Researcher: How does a binder grip a site that mixes exposed backbone, small polar groups and patches of hydrocarbon? Polar groups need partners when they lose their water, while nonpolar surfaces need a close fit. The target is the cellobiose-specific IIB component of a Bacillota phosphotransferase system, and the binder is a small helical protein.

Target sequence: MNNQKEYTILLICSAGVSTGIIVKQMQHIADQRGLHAHIYSAPALLAEQIIQTQKLDALLIGPQSEYEINRLKDYLQVKAIPYTLIKKEDYETINGNAILDEAIELISNSN

Starting binder: NISISEDDFRDFMAEFYMNAIRVIIYLRRRIRDGEASRREARRELRRFFDDFLEEFRDFMRRMPA

This is the structural model for those sequences.
């Protein structure tokens, strides 16, 4: 069990609070699925530091933080970290199941 | 369909508190390292709190009456 790779998934939004609620749901769902993942949130202002200092398998970006892609894309490309915007409908309805599926698909497609 | 519980509110406030601390530490480091001016750091901090207020208003609309 503990020999499986643990995925590290970061969600960001401007203050990191809405994504904090979402990651709680995502982590619970991942645990129920037997998926080994560490899912956490941060304010977008900290994203560059996290990308440069921590290993990430995926970055999911709140839909109101789309402008952060312009600032972050070069760092993400250098680190080969796949990233996407969270669908607005899933974000606004706090749909942790759909957002977790998007994260897993993102990681799978980048391998 | 989704309602926000009192436990969710407590988690919301804890996340905000921790994120505010992290942001302040980050901005102080950027000033110290010459990566940002004090005025730029103040502007970024104001934006962070303004964004929090928007997220807080959205959260409170989801709380039971």
């Amino acid at each position: 069990m503990n020999n499986q790779k643990e995925y590290t998934i970061l969600l960001i939004c401007s203050a990191g609070v809405s994504t904090g609620i979402i990651v709680k749901q995502m982590q619970h769902i991942a645990d129920q699925r037997g998926l080994h993942a560490h899912i956490y949130s941060a304010p977008a202002l900290l994203a560059e530091q996290i990308i440069q200092t921590q290993k990430l398998d995926a970055l999911l970006i709140g839909p109101q933080s789309e402008y952060e892609i312009n600032r972050l894309k070069d760092y993400l490309q250098v680190k080969a970290i796949p990233y996407t915007l969270i669908k607005k409908e899933d974000y606004e309805t706090i749909n942790g199941n759909a957002i977790l599926d998007e994260a897993i698909e993102l990681i799978s497609n980048s391998n | 369909n989704i309602s926000i519980s009192e436990d969710d509110f407590r988690d919301f406030m804890a996340e905000f508190y921790m994120n505010a601390i992290r942001v302040i530490i980050y901005l102080r480091r950027r000033i110290r390292d010459g990566e940002a001016s004090r005025r730029e750091a103040r502007r970024e901090l104001r934006r962070f709190f303004d964004d929090f207020l928007e997220e807080f208003r959205d959260f409170m609309r989801r709380m039971p009456a």

Modeller: Every structure and binding effect here is a prediction from modelled interfaces, not a measurement. Two binder helices face the target's Ser14 to Gly16 loop and the helices nearby. Each trial mutates the working design, the best binder so far.

Researcher: Take alanine in place of Ser3 and Phe52, isoleucine in place of Glu15, and tyrosine in place of Arg62.

Modeller: Ser3 has no steady contact. On the target, Phe52 grazes Ala15 and Val17, Glu15 rests on Gly20, and Arg62 hydrogen-bonds to the Glu92 backbone. The combination scores far above the start and becomes the working design. Ile15 covers the target's Val17, Gly20 and Ile21, while Tyr62 packs against its Glu92. Matching that nonpolar patch plausibly helps, though no mutation is tested alone.

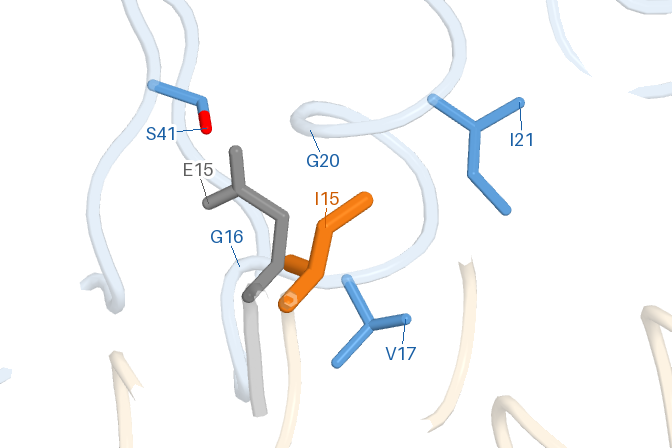
Isoleucine (orange) in place of Glu15 (gray), with the target's Val17, Gly20 and Ile21 (blue). Only one of the repeated predictions is pictured each time, with dashes for its possible hydrogen bonds; the text goes by what most predictions agree on, which may be fewer bonds.

Researcher: What about arginine in place of Asp11 and aspartate in place of Glu44?

Modeller: Asp11 forms a salt bridge with the target's Lys24, and Glu44 touches its Leu45. The pair is predicted to be deleterious and is dropped. Asp44 keeps its contact, but Arg11 puts a positive charge beside the lysine, probably turning attraction into repulsion.

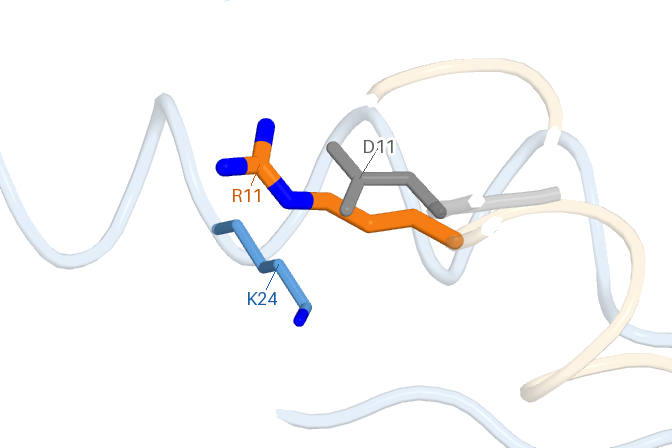
Arginine in place of Asp11, beside the target's Lys24.

Researcher: And leucine in place of Asp51, with isoleucine in place of Glu55?

Modeller: Both sit on the second helix. Asp51 touches the target's Ser14, and Glu55 hydrogen-bonds to its backbone at Ala15, Val17 and Ser18. This variant scores far below the working design, with no reliable binding geometry. Isoleucine's side chain cannot hydrogen-bond, so it may leave that backbone without a partner.

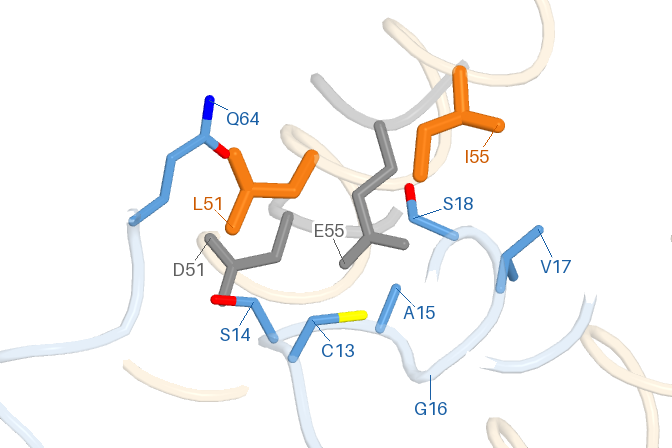
Isoleucine in place of Glu55 and leucine in place of Asp51, near target residues Cys13 to Ser18.

Researcher: Consider lysine in place of Phe12 and tryptophan in place of Tyr26.

Modeller: On the first helix, Phe12 contacts the target's Val17, and Tyr26 lies across its Leu45, Leu46 and Gln49. The result underperforms in silico and is set aside. Trp26 keeps those partners and adds a hydrogen bond to Gln49, but Lys12 brings charge against the target's Val17 and Ile21, which may cost more.

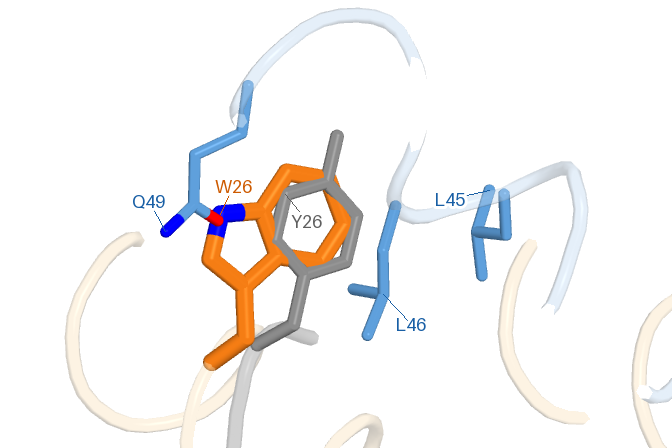
Tryptophan in place of Tyr26, with the target's Leu45, Leu46 and Gln49.

Researcher: How about asparagine in place of Leu27 and serine in place of Glu55?

Modeller: Leu27 packs against the target's Leu45, and Glu55 holds the loop backbone. Together they score below the working design, which stays. Asn27 hardly reaches Leu45, and Ser55 hydrogen-bonds only to the target's Ser18. Both losses could matter, even though binder Asp51 picks up a backbone bond to the target's Ala15.

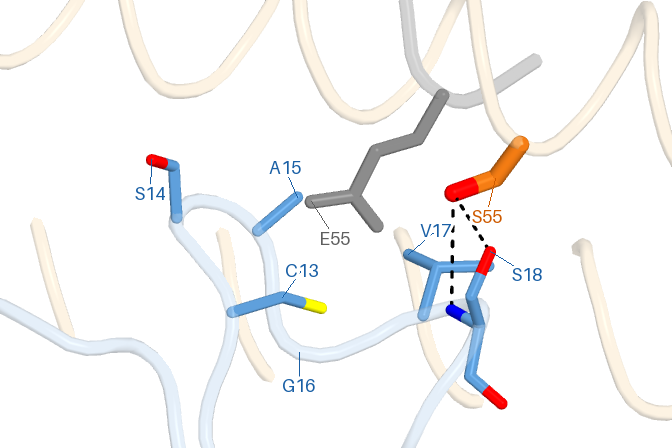
Serine in place of Glu55, near target residues Cys13 to Ser18.

Researcher: Suppose we put serine in place of Asp11, alanine in place of Phe16, phenylalanine in place of Leu27 and tyrosine in place of Arg47.

Modeller: Their target partners are Lys24, Val17, Leu45 and Tyr67 respectively, with Phe16 and Arg47 making only glancing contact. The set is predicted to be strongly deleterious and is discarded. Ser11 trades the salt bridge for a hydrogen bond, and Phe27 still meets Leu45, though binder Glu44 no longer does. Removing the Phe16 ring might also loosen the binder's core, but the contacts single out no cause.

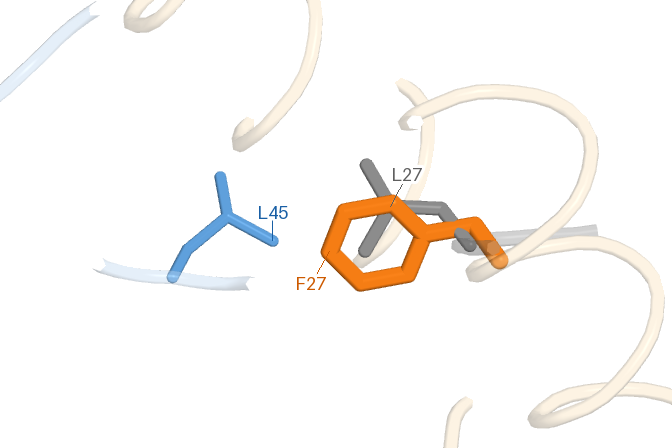
Phenylalanine in place of Leu27, beside the target's Leu45.

Researcher: What of glutamate in place of Phe12 and Arg29, valine in place of Ile15, and leucine in place of Val23?

Modeller: Phe12 and Ile15 cover the patch around the target's Val17, Val23 touches its Pro43 and Leu45, and Arg29 hydrogen-bonds to its Gln49. This design underperforms badly in silico and is dropped. Its placement is too uncertain to read contacts from. Adding charge and removing bulk at a nonpolar patch is one plausible explanation.

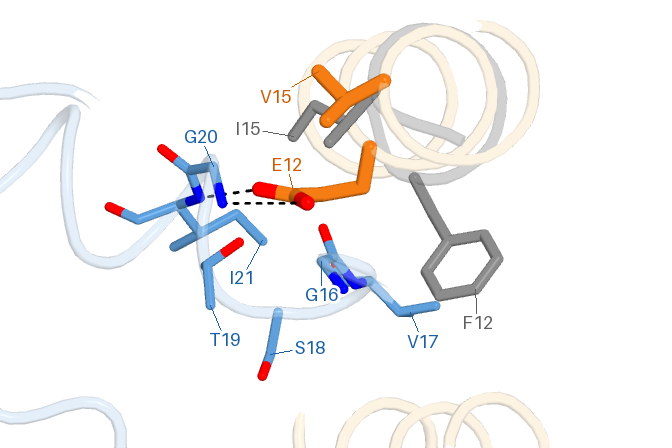
Glutamate in place of Phe12 and valine in place of Ile15, facing target residues Gly16 to Ile21.

Researcher: Then serine in place of Asn19 and methionine in place of Phe48?

Modeller: Asn19 hydrogen-bonds to the target backbone at Ala15 and Gly16 and touches Pro43. Phe48 rests on the same alanine and proline. The pair scores far below the working design, and no dependable arrangement emerges. Serine may be too short to bridge the loop, and flexible methionine may substitute poorly for a ring.

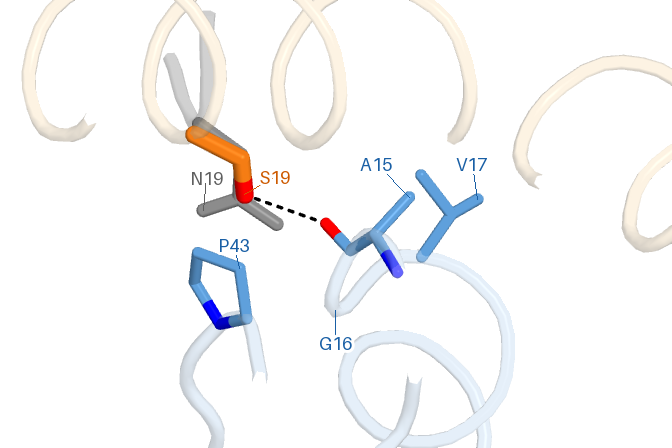
Serine in place of Asn19, near the target's Ala15, Gly16 and Pro43.

Researcher: And leucine in place of both Phe12 and Asn19?

Modeller: Phe12 covers the target's Val17, while Asn19 bonds to the loop. The prediction is deleterious, so both original residues stay. Leu12 shifts to the target's Ile21, and Leu19 lies against its Gly16 and Val17 without hydrogen bonds. Leucine is roughly asparagine's size, which suggests that the amide matters, although position 12 may contribute.

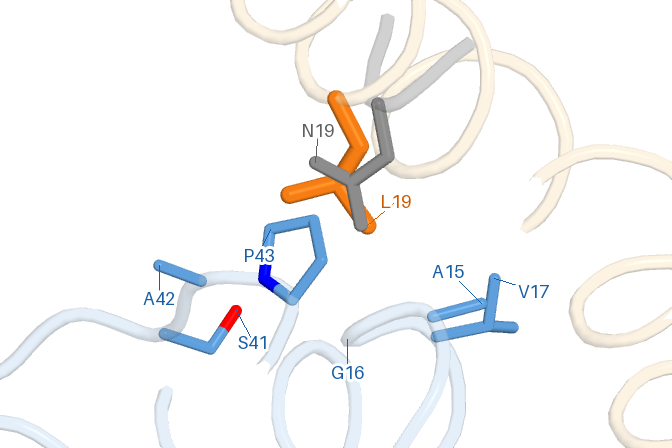
Leucine in place of Asn19, near the target's Ala15, Gly16 and Val17.

Researcher: Take leucine in place of Asp8 and alanine in place of Asp51.

Modeller: Asp8 has no regular partner, and Asp51 touches the target's Ser14. These mutations are predicted to be beneficial and join the working design. Ala51 keeps the contact and Leu8 makes no steady one, so new contacts do not explain the gain. Alanine favors helices, and removing a charge near binder Glu55 might also help.

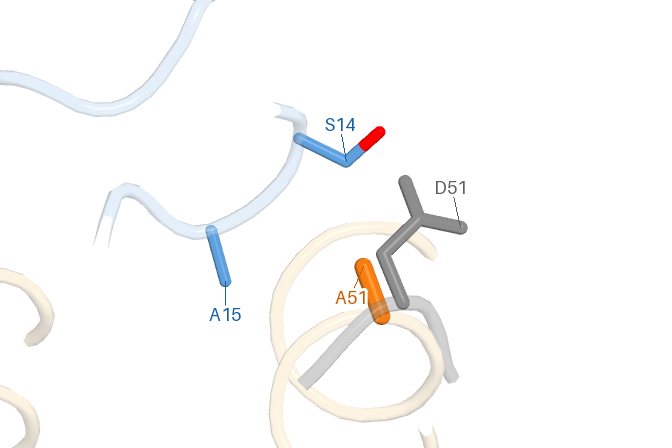
Alanine in place of Asp51, by the target's Ser14 and Ala15.

Researcher: What happens with glutamine in place of Arg29 and leucine in place of Phe59?

Modeller: Arg29 hydrogen-bonds to the target's Gln49, and Phe59 touches its Ile21. The variant outperforms the working design in silico and replaces it. Gln29 only brushes Gln49, but Leu59 nestles among the target's Val17, Ser18, Ile21 and Ile94, while binder Glu55 gains contact with the target's Cys13 and Val17. The smaller, branched side chain probably lets the helix sit more snugly.

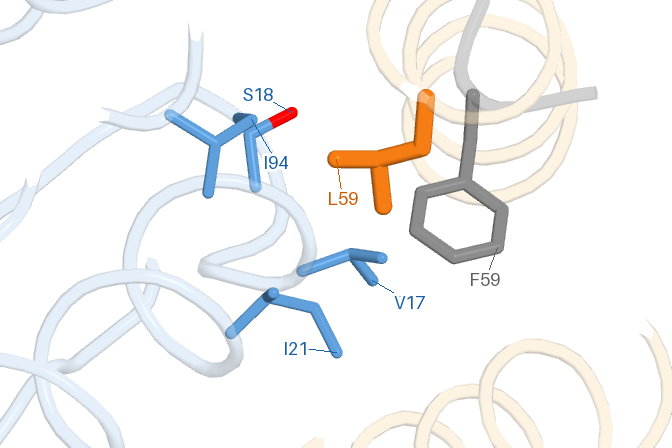
Leucine in place of Phe59, among the target's Val17, Ser18, Ile21 and Ile94.

Researcher: How about phenylalanine in place of Tyr26 and alanine in place of Arg39?

Modeller: Tyr26 spans the target's Leu45, Leu46 and Gln49, while Arg39 has no steady partner. The change is predicted to be neutral and is not kept. Phe26 preserves those contacts, so the hydroxyl appears dispensable.

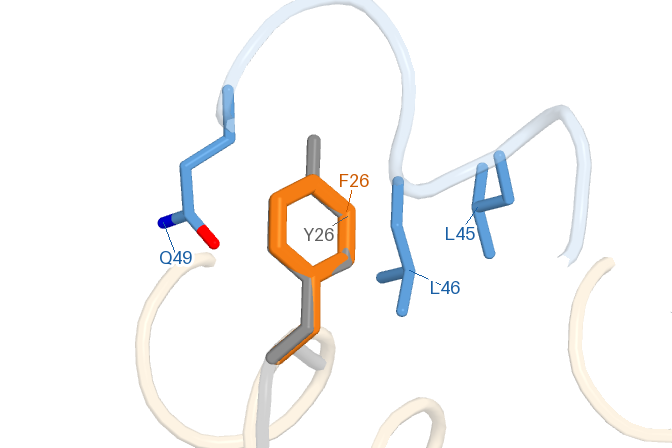
Phenylalanine in place of Tyr26, against the target's Leu45, Leu46 and Gln49.

Researcher: And phenylalanine in place of Tyr26 with arginine in place of Glu54?

Modeller: Tyr26 lies on that same patch, and Glu54 makes no lasting target contact. This scores level with the working design, which stands. Phe26 packs as before, and Arg54 just skims the target's Ser14, probably too peripheral for its charge to matter.

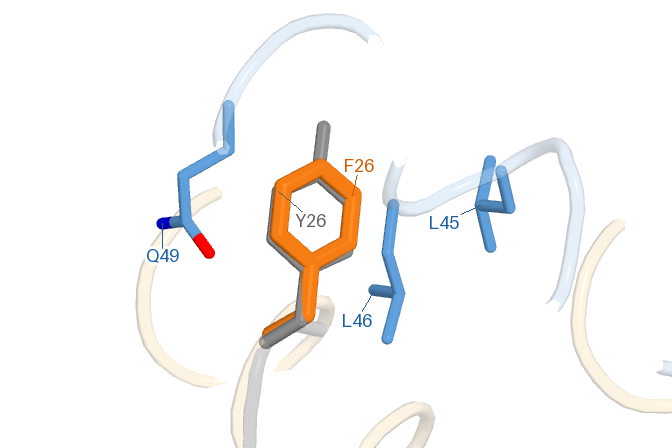
Phenylalanine in place of Tyr26, facing the target's Leu45, Leu46 and Gln49.

Researcher: Or phenylalanine in place of Tyr26 with lysine in place of Ile24?

Modeller: Unlike Tyr26, binder Ile24 has no consistent target contact. Performance in silico is about the same, so neither mutation is adopted. The ring keeps its partners and the lysine finds none. Binder Tyr62 loses contact with the target's Tyr91, at little apparent cost.

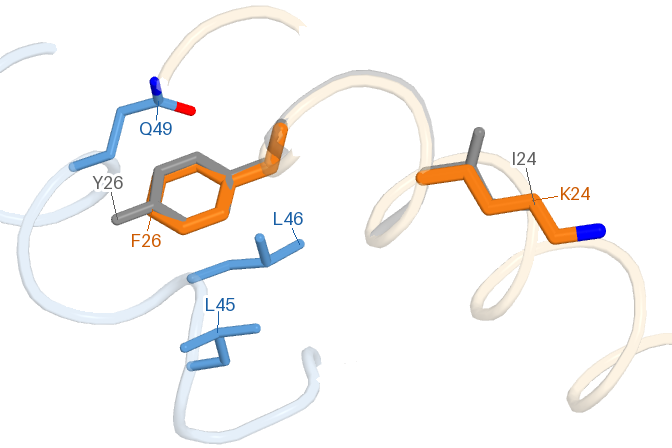
Phenylalanine in place of Tyr26 and lysine in place of Ile24, with the target's Leu45, Leu46 and Gln49.

Researcher: Consider valine in place of Phe12 and leucine in place of Phe48.

Modeller: The rings cover the target's Val17 and its Ala15 and Pro43, respectively. The variant scores below the working design, so both rings stay. The smaller side chains keep those partners, but binder Ile15 loses the target's Val17 and Ile21. Aromatic bulk may support the surrounding packing.

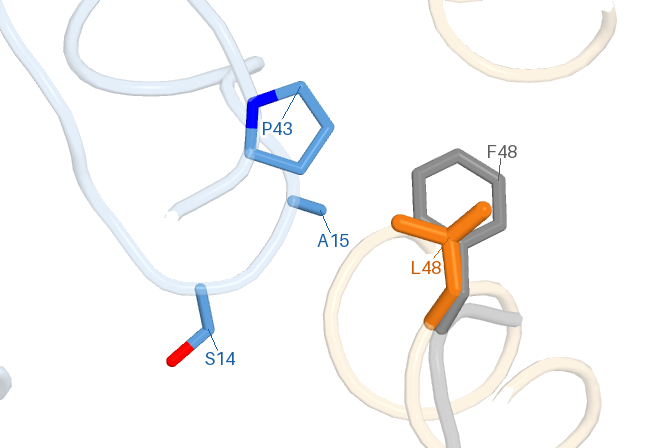
Leucine in place of Phe48, near the target's Ala15 and Pro43.

Researcher: What about valine in place of Ala51 and glutamine in place of Glu55?

Modeller: Ala51 touches the target's Ser14, and Glu55 now bonds to its backbone at Ser14, Ala15, Val17 and Ser18. Predicted to be strongly deleterious, the pair is dropped. Gln55 keeps only the Val17 and Ser18 bonds, and Val51 reaches the target's Ala15. A neutral amide probably suits backbone NH groups less well than a carboxylate, and valine may crowd the loop.

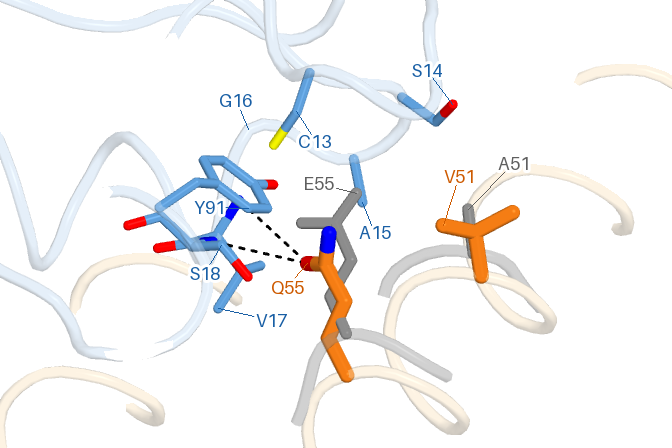
Glutamine in place of Glu55 and valine in place of Ala51, beside target residues Cys13 to Ser18.

Researcher: Then leucine in place of Tyr26 and aspartate in place of Glu55?

Modeller: Tyr26 covers the target's Leu45, Leu46 and Gln49, and Glu55 holds the loop. This scores far below the working design and is not kept. Leu26 loses Gln49, while Asp55 bonds to the target's Ser18 side chain but loses the backbone. The charge is preserved, so reach probably matters too.

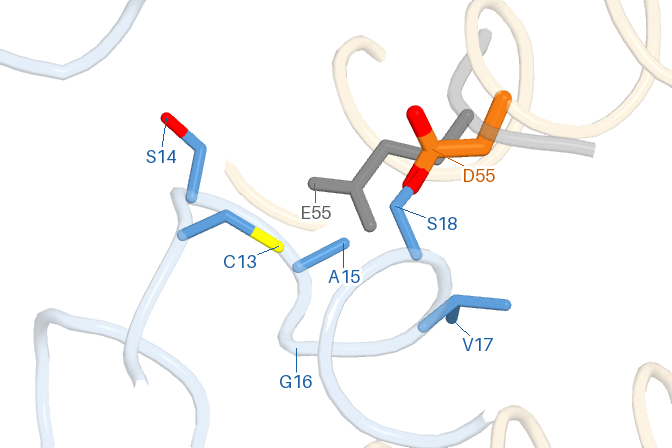
Aspartate in place of Glu55, near target residues Cys13 to Ser18.

Researcher: And glutamine in place of Arg22 with asparagine in place of Glu55?

Modeller: Alongside Glu55's loop bonds, Arg22 hydrogen-bonds to the target's Ser41 backbone and lies against its Ala42 and Leu46. The variant underperforms by a wide margin in silico and is discarded. Gln22 scarcely meets Leu46, and Asn55 bonds only to the target's Ser18. Both replacements are shorter and uncharged, which likely costs two polar attachments at once.

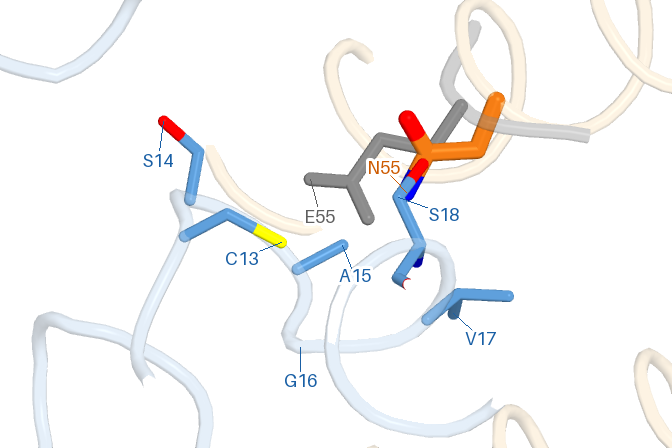
Asparagine in place of Glu55, near target residues Cys13 to Ser18.

Researcher: Suppose we put arginine in place of Phe12 and methionine in place of Leu59.

Modeller: Phe12 touches the target's Val17, as does Leu59, which also meets its Ser18, Ile21 and Ile94. The predicted effect is strongly deleterious, leaving the working design unchanged. Met59 makes no steady contact, Arg12 lies against Val17 and Ile21, and binder Asp11 loses its salt bridge. Lost packing and misplaced charge probably both contribute.

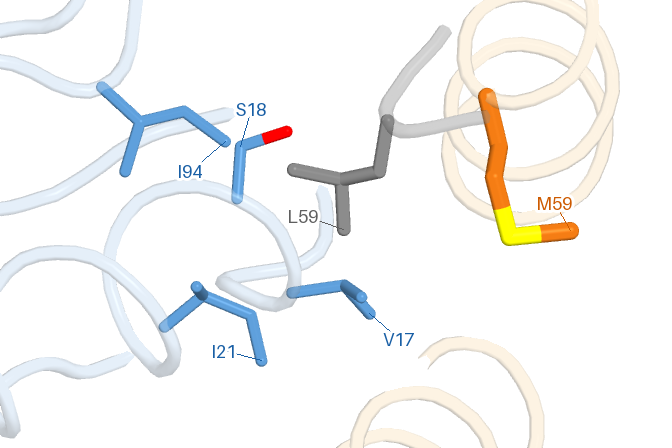
Methionine in place of Leu59, with the target's Val17, Ser18, Ile21 and Ile94.

Researcher: Which design comes out best overall?

Modeller: The one carrying Ala3, Leu8, Ile15, Gln29, Ala51, Ala52, Leu59 and Tyr62. It scores far above the start, and its interface is predicted with confidence.

Final binder: NIAISEDLFRDFMAIFYMNAIRVIIYLRQRIRDGEASRREARRELRRFFDAALEEFRDLMRYMPA

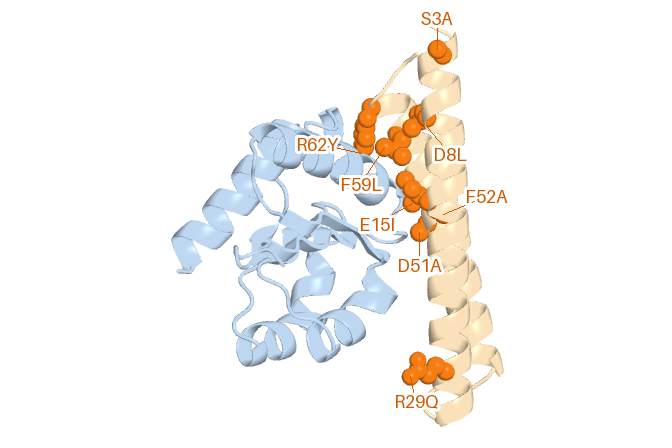
The final complex, with the target pale blue, the binder pale orange and the changed side chains as orange spheres.

Researcher: So what does this target want from a binder?

Modeller: The predictions favor polar partners for the loop, surrounded by close nonpolar packing, though mutations made together leave individual contributions uncertain. Binder Glu55 offers both charge and reach to the target backbone between Ser14 and Ser18, and every variant replacing it scores lower. Binder Asn19 adds backbone bonds, and a small residue at 51 suits the space alongside.

Around the target's Val17 and Ile21, the models prefer binder Phe12, Ile15 and Leu59. Binder Phe48 covers the target's Ala15 and Pro43, and either tyrosine or phenylalanine at 26 suits its Leu45 and Leu46. At the edges, binder Asp11 pairs with the target's Lys24, and binder Arg22 reaches its Ser41 backbone. The predictions argue against shortening or neutralizing Glu55, losing the Asn19 amide, putting charge at position 12, or facing the target's Lys24 with another positive group.